Mutating a helical minibinder against an archaeal TIGR00270 family protein

The starting design was a 93-residue minibinder that lay against its target, an archaeal TIGR00270 family protein, using three helices.

Target sequence: MECELCGLVLDTERKVSVGGSTVSVCEHCTRYGKEIFTRNVEASKIGQSNYKIPEEAFLVDDFGKMISQQRQKLEMTQKEFGVFLGVKLSELKMIENGKLRPDDTTVKKMGNKLGLSLFE

Starting binder sequence: SKAKEIALLAFNIMMEYYKSGRPISRKNVLRIFRILEKAAKGLDSMRIKVLLVRTELEEDMRKERRALGGKKPSEYRFTKRFMRKLDKVLASN

The two are predicted to dock like this:
């Protein structure tokens, strides 16, 4: 088992809350959060879905172009496509220009709704 | 705010890796960003900042891969270029 922040191999894990996330850390990394004492370690909630996000979820270089081409194939405006994906118009414009990586939720929707895979 | 505190925490962790020259696994880089993204949920400007930084990191990793002739490294070392962009994006109002 490794510290989820620094990668040090753990003999004994400590749980801390960082930004609303519970992470297993080494003794030294406990300074980054509020320590949690629980009787049951909540199993890593690996969400089950029909479309799996890889552990190394890095997108292809031309993700913006691929997304724009898919939208055009569906004959949708950026505004319509943003509503379809639940993404603001301004955000979608940046995504299609390659200036903003879509978050994992949006990438998952593209996989589930459109069959579009953007991962390396 | 809580999101700003967590952004500073993530910056400090990445700065420690950078200063030491210690590599970080790609898995642990993504874990740091998932913490940031969860903390920024519901804070639209902070959420966009986090995604911009992630965009820059993935560009930097692709540049490194091309410099290595396409070989995909299992580990990453933060660059001075990335750290300057991180600081600029997270410090902006």

The binder's first helix met target Leu5, Cys6, Val18 and Tyr32. Its second reached target Glu4, Gly20 and the Glu56–Phe58 loop, while its third covered the Leu100–Asp104 stretch amid several salt bridges. All structures and binding effects described here came from computation, not experiment. Each candidate was compared with the parent sequence, the best design up to that point.

1. The Leu30→Glu, Asp44→Ile candidate was predicted to perform far worse than the parent sequence. No reliable docking emerged. Binder Leu30 had rested on target Glu56 and Phe58, and Asp44 had formed a salt bridge with target Lys88. Placing an acid beside Glu56 or removing the lysine's partner could each have been responsible.

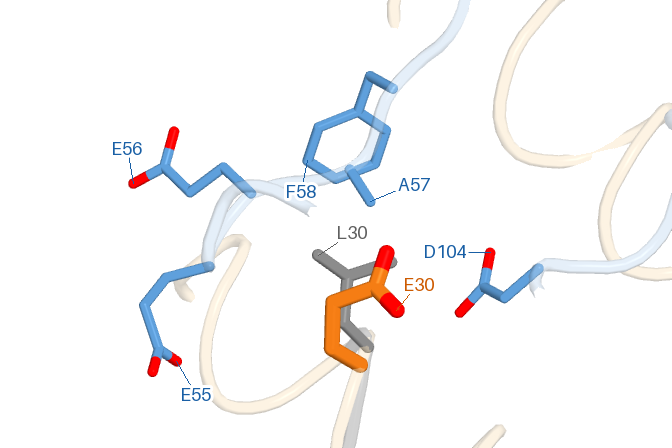
Leu30→Glu laid onto the parent's pose near target Glu56 and Phe58, with the old side chain gray, the new one orange and target residues blue. The close-ups each come from a single predicted structure, whose polar contacts are dashed; the discussion ignores those that don't recur across predictions.

2. The binder carrying Lys72→Phe showed essentially no change in predicted affinity. This loop position exchanged a salt bridge with target Glu56 for packing on target Phe58. Binder Arg26 took up a salt bridge with Glu56, which may have offset the loss. The parent was retained.

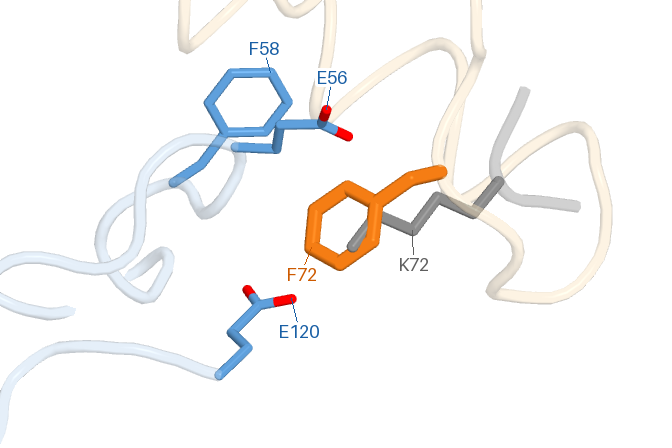
Lys72→Phe with target Glu56, Phe58 and Glu120.

3. The variant combining Leu9→Ile, Arg31→Tyr, Leu51→Phe and Glu59→Tyr was predicted to bind far less tightly. Its placement was too uncertain to assign contacts. Previously, binder Leu9 had touched target Tyr32, binder Arg31 had paired with target Glu4, and binder Leu51 had lain on target Leu100 and Asp103; Glu59 had no steady partner. The lost charge pair and the bulk at position 51 were plausible but unseparated causes.

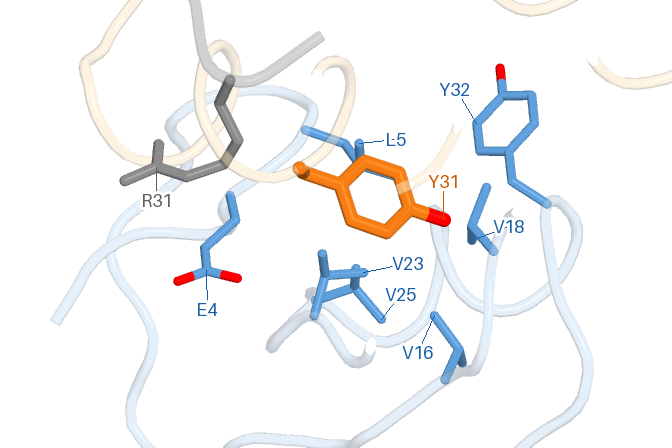
Binder Arg31→Tyr laid onto the parent's pose near target Glu4, Leu5 and Tyr32.

4. Upon Leu51→Asp and Leu52→Trp, the modelled complex formed far less readily. Both third-helix leucines had packed on target Leu100, and the candidate had no dependable binding position. Aspartate may have been repelled by target Asp103, or tryptophan may have been too large for the space.

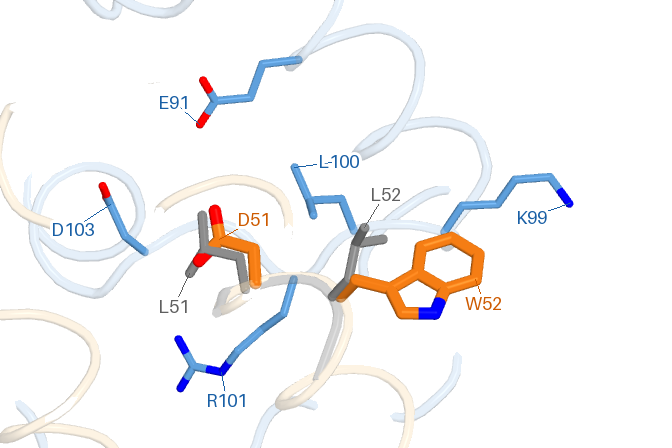
Leu51→Asp and Leu52→Trp laid onto the parent's pose near target Leu100 and Asp103.

5. The form with Arg22→Pro, Lys27→Tyr, Lys38→Phe and Lys72→Phe performed far worse in the prediction. The binder shifted, and positions 22 and 38 lost their hydrogen bonds to the backbone of target Cys6 and Gly20, bonds that proline and phenylalanine side chains cannot make. Binder Tyr27 reached target Glu55 and Glu56, and Phe72 met target Phe58, evidently without compensating. Lys72→Phe alone had been neutral, which pointed toward the other mutations.

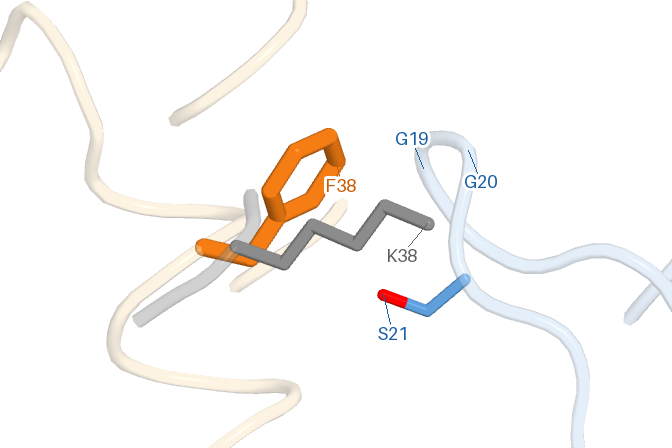
Lys38→Phe with target Gly19, Gly20 and Ser21.

6. With Leu9→Asp, computed affinity was about unchanged. Aspartate touched target Tyr32 as leucine had, suggesting that this first-helix position did not require a hydrophobic residue. Binder Arg22 traded its bond to target Cys6 for contacts with target Glu2 and Gly7. The mutation was not kept.

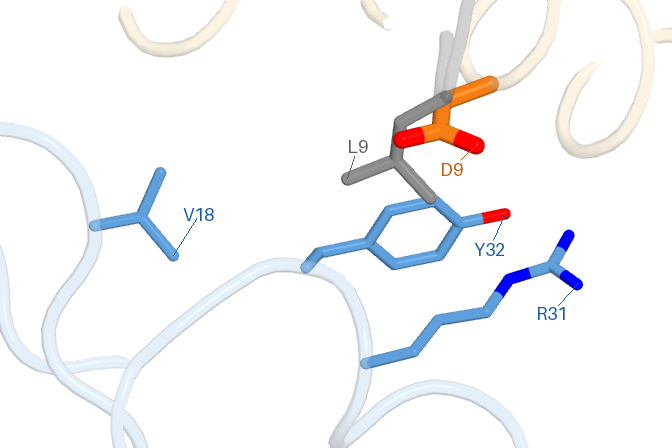
Leu9→Asp with target Val18, Arg31 and Tyr32.

7. The Arg62→Ser variant was expected to bind about as tightly as its parent. In the third helix, arginine had formed a salt bridge with target Asp61 and a hydrogen bond to the backbone of target Leu59. Serine offered only a hydrogen bond to Asp61, so the charge appeared dispensable. The parent was again retained.

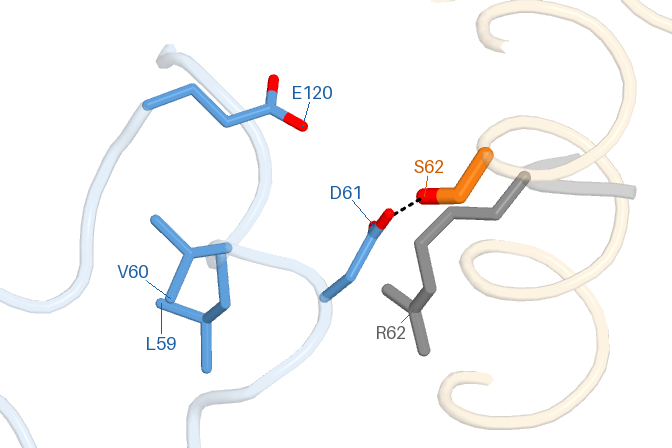
Arg62→Ser with target Leu59, Asp61 and Glu120.

8. Upon Ala10→Leu, the complex was predicted to form more readily. Neither residue made steady contact with the target, but binder Asn12 now packed on target Tyr32 and binder Arg22 on target Leu8. The effect was presumably indirect, perhaps because the larger side chain adjusted how the first helix sat. This candidate became the parent sequence.

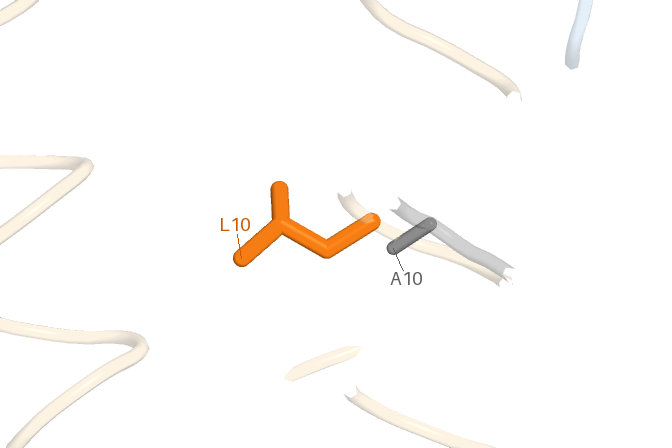
Ala10→Leu, with no target residue close enough to be drawn.

9. The Asn12→Asp form was computed to perform on a par with the new parent. The two side chains are nearly identical in shape, and both rested on target Tyr32. The added charge brought no new interaction, and asparagine stayed.

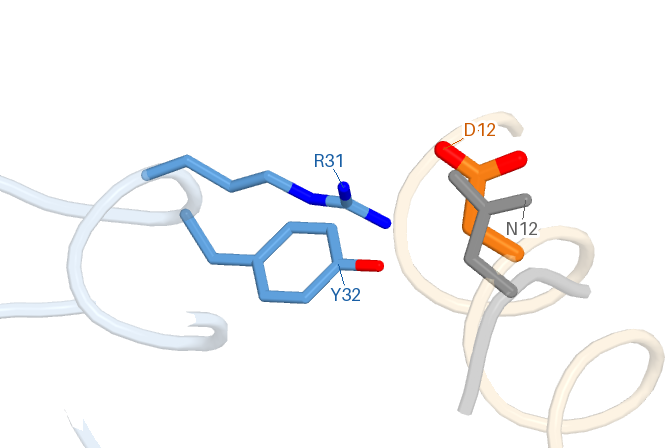
Asn12→Asp with target Arg31 and Tyr32.

10. The binder carrying Leu51→Tyr showed a large loss of predicted affinity. Leucine had fitted against target Leu100 and Asp103, whereas tyrosine left the binder without a credible placement. This single mutation suggested that the site lacked room for an aromatic ring, consistent with the phenylalanine in candidate 3.

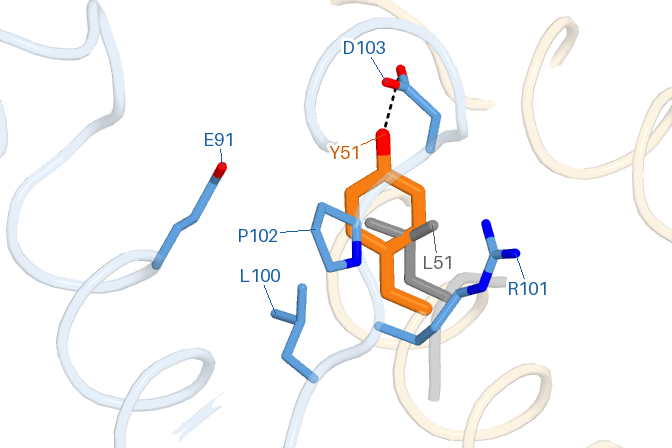
Leu51→Tyr with target Leu100, Pro102 and Asp103.

11. The Arg54→Leu variant was modelled as binding far less tightly. No trustworthy arrangement was found. In the third helix, arginine had packed on target Arg101, despite their like charges, and formed a salt bridge with target Asp104. Leucine has neither the reach nor the charge for that role, which probably explained the loss.

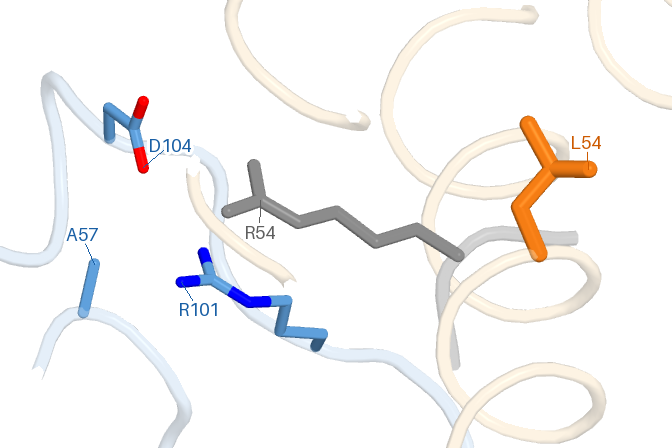
Arg54→Leu laid onto the parent's pose near target Ala57, Arg101 and Asp104.

12. With Asn28→Gln and Leu30→Ser, the computed complex formed more readily. Binder Asn28 had hydrogen-bonded to target Glu2; the longer glutamine instead reached the backbone of target Glu4 and Leu5. At position 30, serine gave up leucine's packing on target Phe58 but bonded to the backbone of target Ala57. Nearby, binder Arg26 and Lys27 gained salt bridges with target Glu56 and Glu55. The second helix thus appeared better matched to these polar loops, although neither mutation could be credited alone. Both were carried forward.

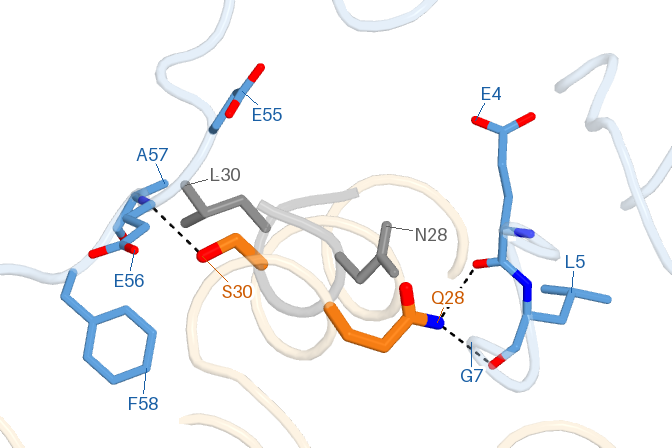
Asn28→Gln and Leu30→Ser with target Glu4, Leu5, Glu56, Ala57 and Phe58.

13. The Lys27→Arg, Leu51→Asn form performed about as well as its parent in the prediction. Arginine preserved the salt bridge with target Glu55. Asparagine kept the packing on target Leu100 and touched target Pro102 in place of Asp103. Being close to leucine in size and uncharged, it may have avoided both crowding and repulsion. The pair was not adopted.

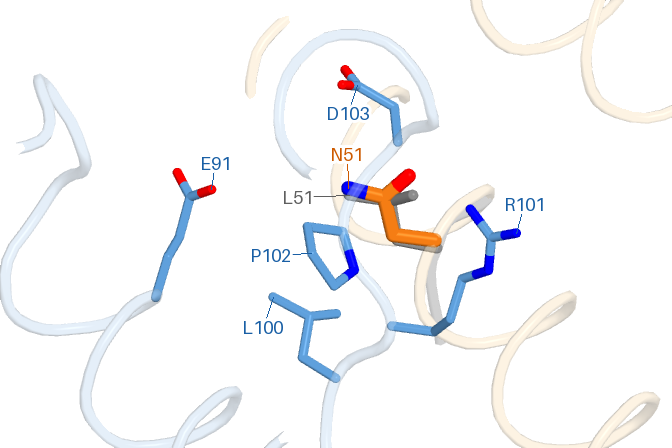
Leu51→Asn with target Leu100, Pro102 and Asp103.

14. Introduced into the current parent, Lys72→Phe produced a loss of predicted affinity. Lysine here only grazed target Glu120, and phenylalanine again packed on target Phe58. Elsewhere, however, binder Glu16 and Arg26 lost salt bridges with target Arg31 and Glu120, and binder Tyr17 lost its bond to target Cys6. These losses may have outweighed new contacts with target Arg101 and Asp104. A previously neutral mutation was therefore rejected in this background.

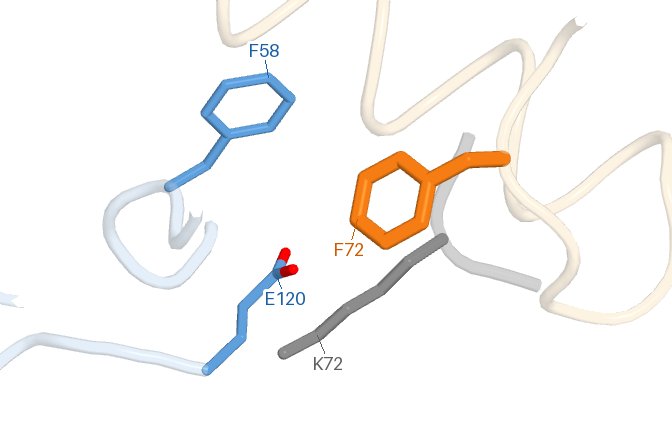
Lys72→Phe with target Phe58 and Glu120.

15. The variant combining Glu16→Ile, Tyr17→Gln, Glu37→Asp and Leu51→Asn was predicted to bind more tightly. Position 16 gave up polar contacts with target His28 and Arg31 to pack on target Leu5, Cys6 and Tyr32, a largely nonpolar patch suited to isoleucine. Position 17 moved its hydrogen bond from the backbone of target Cys6 to that of Leu5. Binder Asp37 touched target Asp103 but, like glutamate, remained near the like-charged target Asp104. Binder Asn51 packed on target Leu100 and Pro102 and bonded to the backbone of Asp103. Their separate contributions were unresolved, and all four entered the parent sequence.

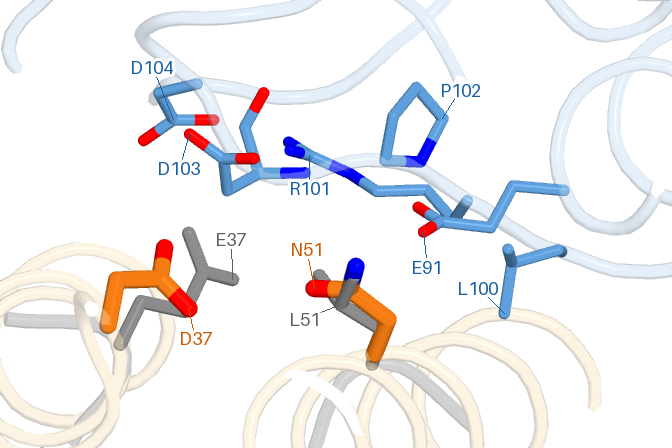
Leu51→Asn and Glu37→Asp with target Leu100, Pro102, Asp103 and Asp104.

16. Upon Arg22→Gln, Lys27→Arg, Lys38→Asp and Arg47→Tyr, the predicted complex formed far less readily. Binder positions 22 and 38 again lost their bonds to the backbone of target Cys6 and Gly20, while positions 27 and 47 lost salt bridges with target Glu55 and Glu91. New hydrogen bonds, from binder Asp38 to target Ser21 and binder Tyr47 to target Asp103, apparently did not compensate. Removing so much positive charge may have suited this acidic surface poorly, and the parent was retained.

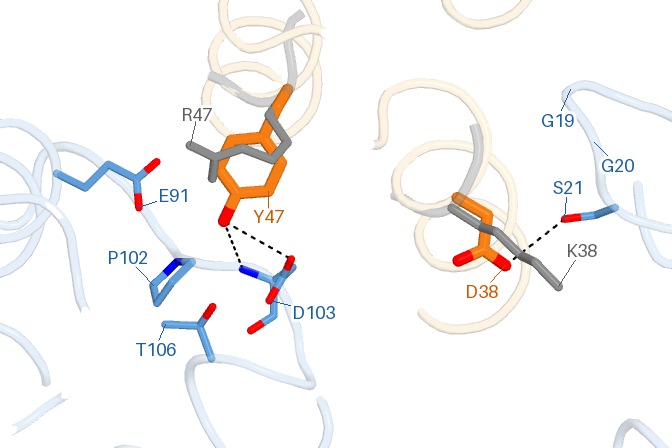
Lys38→Asp and Arg47→Tyr with target Gly20, Ser21, Glu91 and Asp103.

The best design overall was candidate 15, which was predicted to bind far better than the start, with a confidently modelled interface. It carried Ala10→Leu, Glu16→Ile, Tyr17→Gln, Asn28→Gln, Leu30→Ser, Glu37→Asp and Leu51→Asn.

Final binder sequence: SKAKEIALLLFNIMMIQYKSGRPISRKQVSRIFRILDKAAKGLDSMRIKVNLVRTELEEDMRKERRALGGKKPSEYRFTKRFMRKLDKVLASN

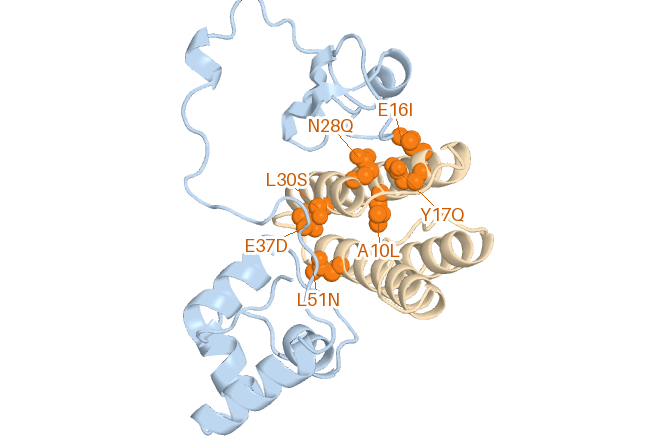
The whole final complex, with the target pale blue, the binder pale orange and side chains that differ from the start shown as orange spheres.

The predictions favored a binder that met this target's acidic residues with long, basic side chains. The clearest case was binder Arg54, opposite target Asp104. Binder Arg26, Lys27, Arg31 and Arg47 paired with target Glu56, Glu55, Glu2 and Glu91, respectively, though their individual importance was not isolated. Exposed target backbone was met by polar side chains: binder Gln17, Arg22 and Gln28 along target Glu4–Cys6, binder Ser30 at target Ala57, and binder Lys38 at target Gly20. Aliphatic binder residues covered the nonpolar patches, with Ile13 and Ile16 on target Leu5, Ile35 on target Val18 and Leu52 on target Leu100, while Leu10 seemed to help indirectly.

Binder position 51 suited a medium-sized, uncharged residue such as leucine or asparagine, and positions 9, 12 and 62 tolerated the substitutions tried. The predictions argued against an aromatic ring at 51, leucine at 54 and phenylalanine at 72. Less directly, from combined mutations, they also disfavored acids at 30 or 51 and the joint removal of Arg22 and Lys38.